# Shaping a nanobody against a Clostridiales DUF1893 protein

A glutamate on a helix near the end of the target chain stands out at this site, ringed by aromatic side chains from the starting binder. The target is a DUF1893 domain-containing protein from a Clostridiales bacterium, and the binder is a 115-residue nanobody.

Target sequence: MRDLEIATERLKQSSHSLVIAKQGRILMSRQDGGIRPLFNTLSELGEDMRGSCVADKVIGKAAAALCVLGGVKGVYTPVMSRDAKGLLADNGIIHSTTLLVPGILNKDRSDLCPLEKLTADTDDYKDIYSIVKEFLGRPI

Starting nanobody: QVQLQESGGGLVQAGGSLRLSCAVSGITFSKLVMYWYRQAPGKQRELVAIIAKKGSTDYADSAKGRFTISRDNTKNTVYLQMDNLKPEDTAVYYCNANRRLTHYWGQGTQVTVSS

Predicted complex (target, then binder):
């Protein structure tokens, strides 16, 4: 998949944490970590995100749900959670990872990251989107 | 019809405590993720705490260690226990629920912390 290779190579060869490719070109890249860049991209690109490929430094369940909602066709990450893999597979998204982990840890590595814990009870990507939105603190 | 009703606000001196409640009706409470927000005069609304369906919690840095969110699914109620209150905690506190892409808001309860 050409777009997935383009996004993956850019991610590996740069300081970027998020790269999105479509139709042979980079649509978007970000250096900021966490889920906020991907969340913002969903609204900024809108329909342009549909059919794109995403490379991100870490994909947990919450990030996978955003990719499903955005209509992404392929995902690469060096680190993917087991729940993220399941959600991407269930929604027909091609995915590749270097390391599959049980869950994404917080920066202390003492517990799961907050979004992994908050989303543990659901595989409904619309519920997960709403959890992420409220977690980031934006009112509707 | 879904209804969220906050209560327990009021005037309290710095260092004091308050317990806010939010009673939920018209929807299956056990399926909701519940949130507390606050909005101080002249400031944007900010997240205070989250509690997931089965009780996992997260807090804003400003609330961590002082505030505790909890839920009682038998009473369809979410709580915010606020300890060691400071004048900076003065705000209208809002209860919020999410189910899929639908959001439900309460009308808010005023908390005023005097020095």
């Amino acid at each position: 998949m050409r777009d997935l290779e383009i996004a993956t190579e850019r991610l590996k060869q740069s300081s970027h944490s998020l790269v999105i490719a479509k139709q042979g070109r980079i649509l978007m890249s970000r250096q900021d970590g966490g889920i906020r860049p991907l969340f913002n991209t969903l609204s900024e690109l809108g329909e342009d995100m549909r059919g794109s490929c995403v490379a991100d430094k870490v994909i947990g369940k919450a990030a996978a749900a955003l990719c499903v909602l955005g209509g992404v066709k392929g995902v690469y990450t060096p680190v993917m959670s087991r729940d993220a893999k399941g959600l991407l597979a269930d929604n027909g998204i091609i995915h590749s990872t270097t390391l599959l982990v049980p869950g994404i840890l917080n920066k202390d590595r003492s517990d799961l990251c907050p979004l992994e814990k908050l989303t543990a009870d659901t595989d409904d990507y619309k519920d997960i989107y709403s959890i992420v939105k409220e977690f980031l603190g934006r009112p509707i | 019809q879904v209804q969220l009703q906050e209560s327990g606000g009021g005037l309290v001196q710095a260092g004091g405590s308050l317990r806010l409640s939010c009673a939920v009706s018209g929807i299956t409470f056990s399926k909701l993720v519940m949130y507390w927000y606050r909005q101080a005069p002249g400031k944007q609304r900010e997240l205070v705490a989250i509690i997931a369906k089965k009780g996992s919690t997260d807090y804003a840095d400003s609330a961590k260690g002082r505030f505790t969110i909890s839920r009682d699914n038998t009473k369809n109620t979410v709580y915010l226990q606020m300890d060691n209150l400071k004048p900076e905690d003065t705000a209208v506190y809002y209860c919020n629920a999410n189910r899929r892409l639908t959001h439900y808001w309460g009308q808010g309860t005023q908390v005023t912390v005097s020095s």

Residues are numbered sequentially along each chain, without an antibody numbering scheme. The glutamate is the target's E134, met by the binder's Y35, Y37 and H103. Each step makes one or more swaps in the best nanobody so far, the incumbent, and is compared with it. All structures and outcomes here are computed predictions, and real binding may differ.

## 1. R100Q

Is R100Q, in CDR3, bad news for predicted binding? Yes, it suffers badly, and the variant has no reliable placement on the target.

In the incumbent, R100 forms a salt bridge with the target's D124 and lies against K126, despite their shared positive charge. Its backbone hydrogen-bonds to the target's D127 and S130. Glutamine may keep the burden of fitting a side chain here while forfeiting the salt bridge that pays for it. The starting design stays.

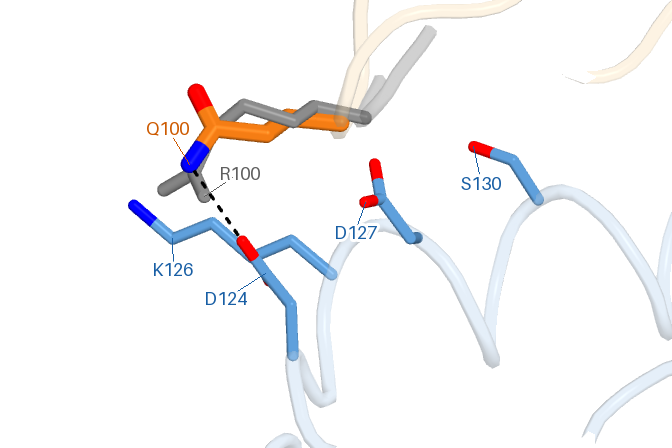
R100Q beside the target's D124, K126, D127 and S130, with the old side chain in gray, the new one in orange and target residues in blue. The close-ups each come from a single predicted structure, whose polar contacts are dashed; the text follows the consensus of the predictions, so the two can differ.

## 2. S56W and N98I

What is the verdict on S56W in CDR2 together with N98I in CDR3? The pair is predicted to be highly detrimental.

The binder's S56 rests against the target's K117, and N98 against S130. Both swaps replace a small polar group with a more hydrophobic one, and tryptophan adds considerable bulk. No dependable complex emerges, so either could be responsible. Neither is kept.

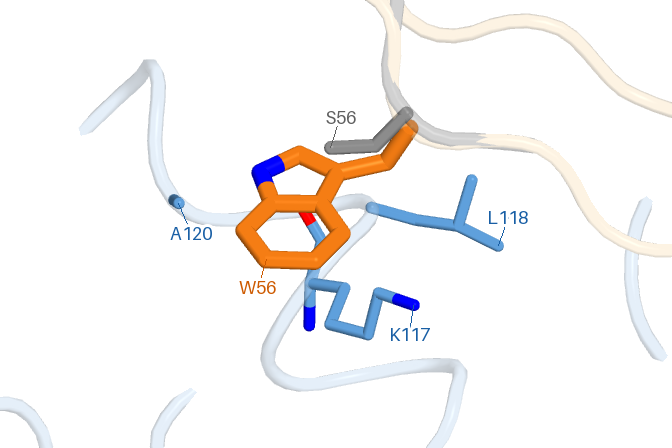
S56W, laid onto the earlier design's pose, near the target's K117, L118 and A120.

## 3. D58F

In short, what effect is D58F in CDR2 expected to have? It is expected to enhance binding.

Of the target's residues, the aspartate touches only P114, whereas phenylalanine also reaches L118 and F135. These form a nonpolar patch, which plausibly suits an aromatic ring better than a charge that prefers water. The gain comes even though the binder's H103 loses its hydrogen bond to E134. F58 joins the incumbent.

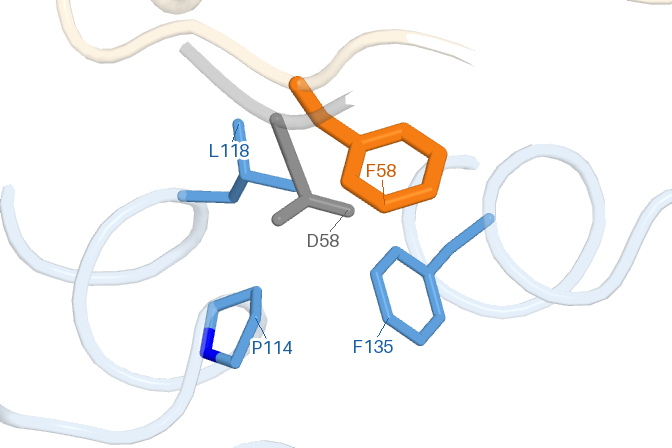
D58F with the target's P114, L118 and F135.

## 4. A52S

Is complex formation favoured or disfavoured by A52S in CDR2? Neither, since the prediction is about the same.

Alanine sits against the target's L118, while serine hydrogen-bonds to D121 in a target loop. This looks like an even exchange of a small nonpolar contact for a polar one. The incumbent keeps A52.

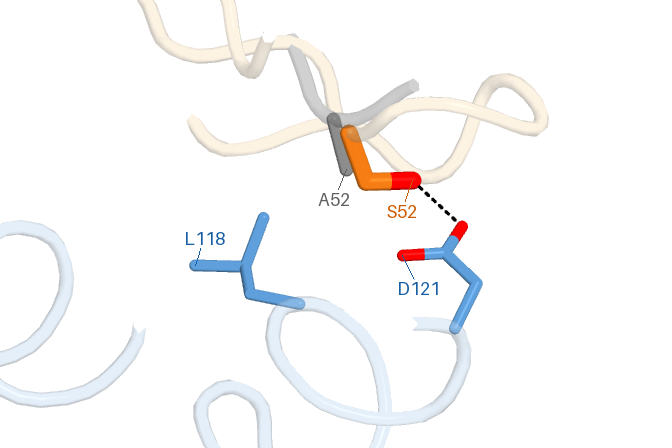
A52S with the target's L118 and D121.

## 5. R100G

What happens to predicted affinity when R100G enters CDR3? It rises.

Glycine gives up the salt bridge to the target's D124, but escapes the nearby positive charge of K126 and retains the backbone hydrogen bonds to D127 and S130. The backbone thus appears to be what matters most, and it may settle more easily with no side chain to accommodate. G100 is carried forward alongside F58.

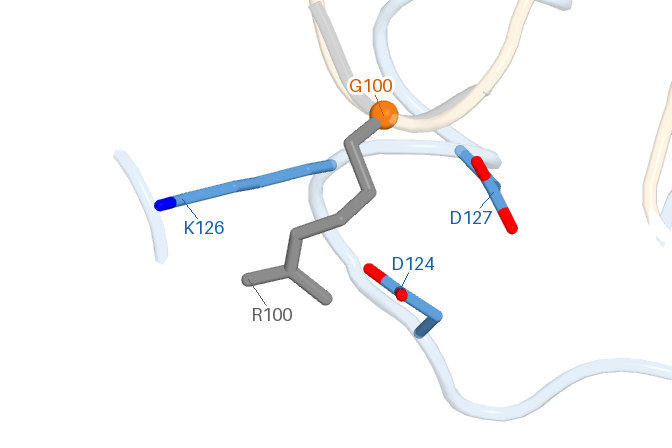
R100G with the target's D124, K126 and D127.

## 6. Y35Q and G100D

Does Y35Q in CDR1, combined with G100D in CDR3, spell trouble? Yes, predicted binding suffers severely, and the model cannot settle on a complex.

The first swap removes the ring that lies against the target's E134. The second brings a negative charge to where the binder's backbone meets the acidic D127. Each is a plausible liability, but this step cannot separate them. The incumbent stands.

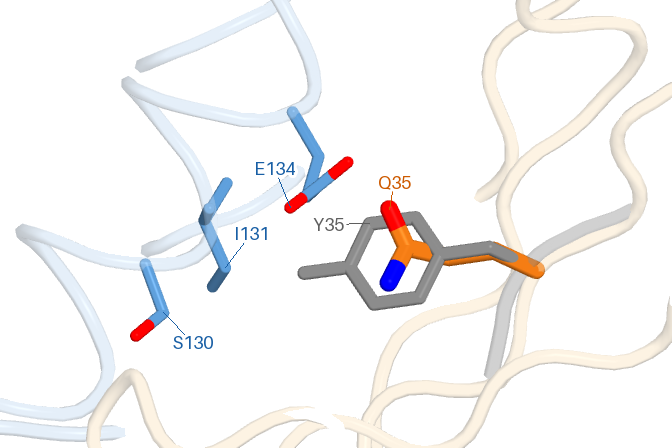
Y35Q, laid onto the earlier design's pose, near the target's S130, I131 and E134.

## 7. Y35R

And the verdict on Y35R alone? It is strongly detrimental in the prediction.

Arginine might seem a natural partner for the target's E134, yet the variant yields no trustworthy pose. Tyrosine's flat ring probably offers a fit that a flexible, charged side chain cannot reproduce. Y35 stays.

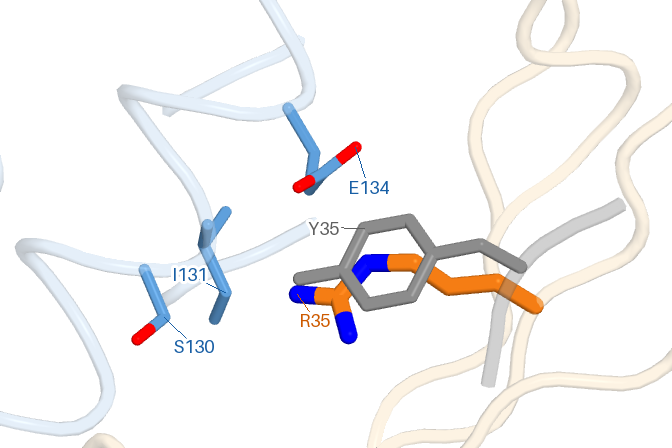
Y35R with the target's S130, I131 and E134.

## 8. A52S and S56A

What should we expect from A52S and S56A together in CDR2? They are expected to strengthen binding.

S52 again trades contact with the target's L118 for a hydrogen bond to D121. S56, which in the incumbent hydrogen-bonds to the backbone of the target's K117, becomes an alanine that only grazes K117 and L118.

The contacts do not readily explain the gain. A52S was neutral in step 4, but that design still had R100, and S56A is not tested alone, so the credit belongs to the pair. Both swaps enter the incumbent.

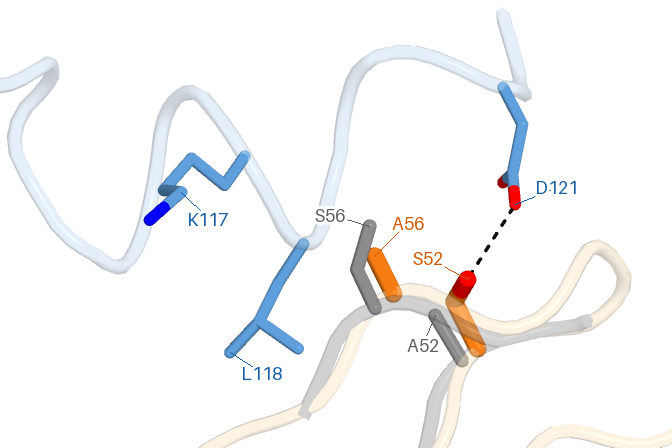
A52S and S56A with the target's K117, L118 and D121.

## 9. G100D

Does G100D by itself favour or disfavour the complex? The model disfavours it heavily.

The backbone hydrogen bonds to the target's D127 and S130 disappear, and the new carboxylate sits near those of D124 and D127. Repulsion probably compounds the cost of adding a side chain. A new hydrogen bond from the binder's N98 to S130 does not make up for it, and G100 remains.

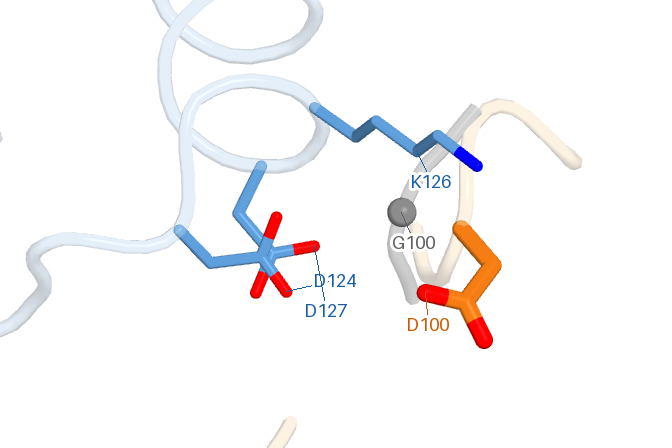
G100D with the target's D124, K126 and D127.

## 10. G100E

Where does predicted affinity go with G100E? It falls steeply.

The longer acid hardly brushes the target's D127, and glycine's backbone hydrogen bonds are again missing. Extra reach apparently finds no useful partner. The binder's A56 moves against the target's K117, but the variant is set aside.

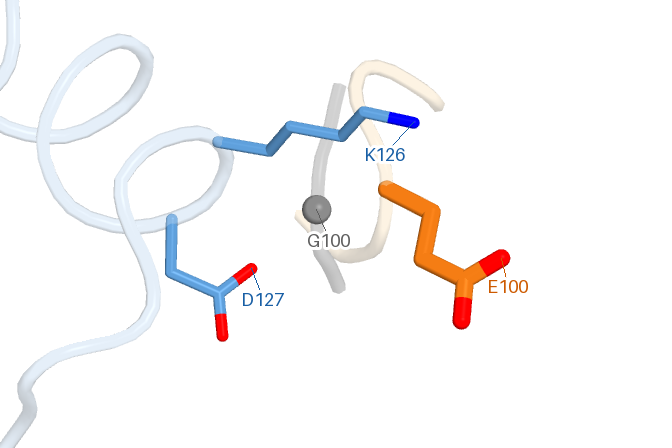
G100E with the target's K126 and D127.

## 11. I50S

Is I50S in CDR2 bad news? Yes, predicted binding is far weaker, with no convincing arrangement of the two proteins.

I50 presses on the target's L118 and F135, the same patch that the binder's F58 covers. A small polar serine would likely leave a gap in this hydrophobic contact. The incumbent keeps isoleucine.

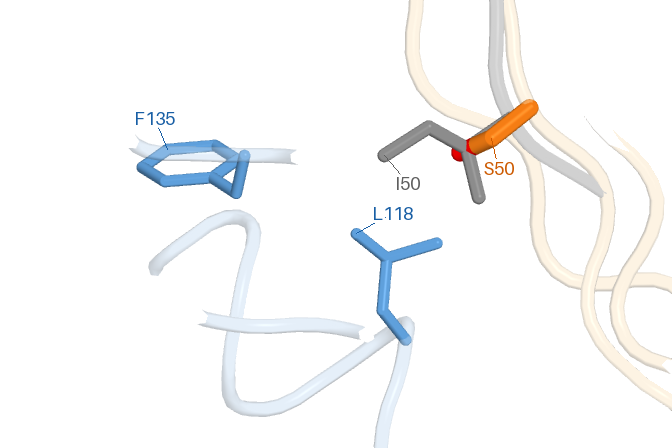
I50S, laid onto the earlier design's pose, near the target's L118 and F135.

## 12. G100S

What is the verdict on G100S? It is very detrimental, according to the model.

Serine gains a hydrogen bond to the target's D124 and keeps the backbone bond to D127, but loses the one to S130. In CDR2, the binder's S52, K53 and A56 pick up contacts with L118, D121 and K117, respectively.

These contacts alone do not account for so large a drop. Since even a small, uncharged side chain is costly, the loop may benefit from glycine's compactness or backbone freedom. G100 stays.

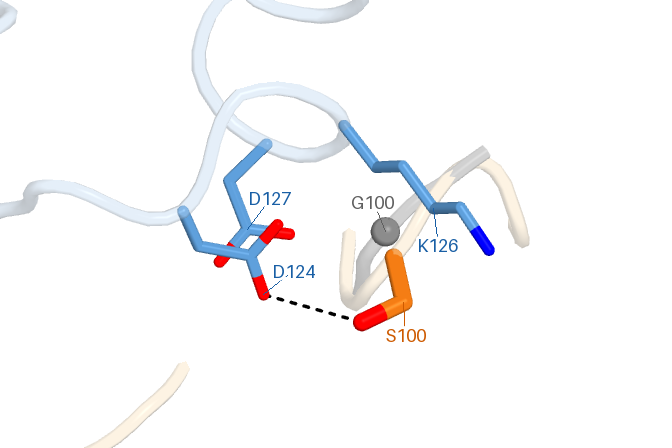
G100S with the target's D124, K126 and D127.

## 13. S52E and A56G

Briefly, what is the expected effect of S52E with A56G in CDR2? The pair should greatly diminish binding, and the model finds no credible pose.

Glutamate replaces the hydroxyl that bonds to the target's D121 with a larger group that could repel it. Glycine removes alanine's light touch on K117 and L118 and may loosen the loop. Their shares of the loss are unknown, and neither is kept.

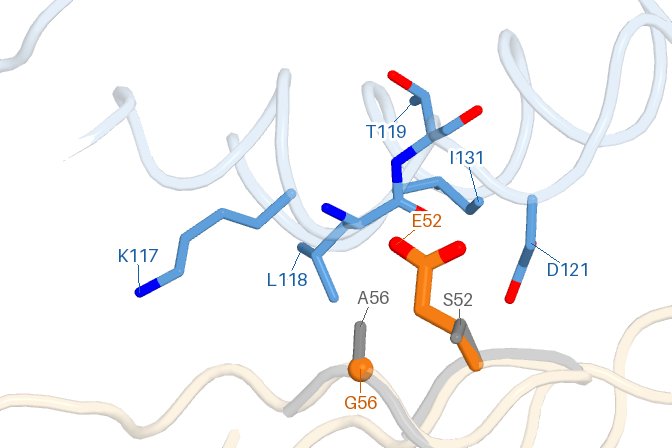
S52E and A56G, laid onto the earlier design's pose, near the target's K117, L118, T119, D121 and I131.

## 14. L101K

Is the complex favoured or disfavoured by L101K in CDR3? It is predicted to be disfavoured.

Like leucine, lysine lies against the target's K126 and Y129, and it also reaches L69. However, it brings a positive charge to a spot that includes K126, which may suit the surface less well. Elsewhere, the binder's K53 loses its hydrogen bond to the target's T122. L101 is retained.

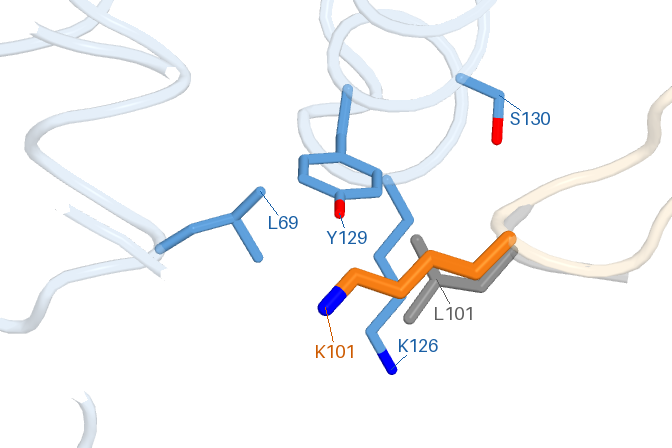
L101K with the target's L69, K126, Y129 and S130.

## 15. K53T and H103Y

What happens to predicted affinity with K53T in CDR2 and H103Y in CDR3? It drops sharply.

K53 hydrogen-bonds to the target's T122 and forms a salt bridge with D127, whereas threonine merely skims D121. Y103 keeps histidine's contact with E134 and adds a hydrogen bond to S130.

The changes spread further: the binder's N98 gains a hydrogen bond to S130 and R99 a salt bridge with D127, while S52 and K54 lose their bonds to D121 and G100 its bond to S130. A weakened CDR2 anchor is a plausible cause, but neither swap is isolated. The incumbent holds.

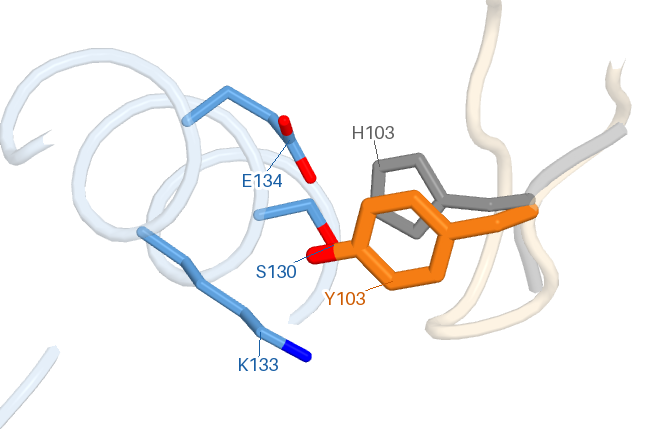
H103Y with the target's S130, K133 and E134.

## What this target wants

The best design comes from step 8 and carries A52S, S56A, D58F and R100G. Its predicted binding is far better than the starting nanobody's, and its interface is modelled with confidence.

Final nanobody: QVQLQESGGGLVQAGGSLRLSCAVSGITFSKLVMYWYRQAPGKQRELVAIISKKGATFYADSAKGRFTISRDNTKNTVYLQMDNLKPEDTAVYYCNANRGLTHYWGQGTQVTVSS

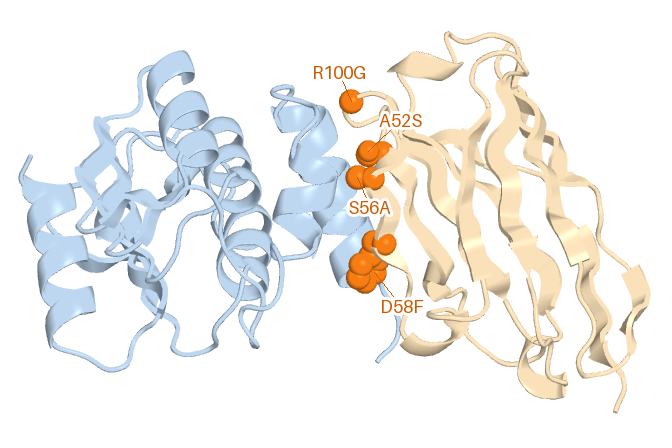
The whole final complex, with the target in pale blue, the binder in pale orange and side chains that differ from the start as orange spheres.

The predictions favour hydrophobic cover for the target's P114, L118 and F135, supplied by the binder's I50 and F58. Nearby, they favour small residues at binder positions 52 and 56, with serine and alanine supported as a pair. The binder's S52, K53 and K54 engage the target's D121, T122 and D127, although the lysines are not individually tested.

In CDR3, glycine is the preferred residue at position 100, with its backbone bonded to the target's D127 and S130, and leucine at 101 suits K126 and Y129. Around the target's E134, the model favours keeping the ring of Y35, flanked by Y37 and H103.

The predictions argue against serine at binder position 50, arginine at 35, lysine at 101, and acidic or neutral polar side chains at 100. On this surface, they favour a fitting shape and intact backbone bonds over simply adding polar contacts.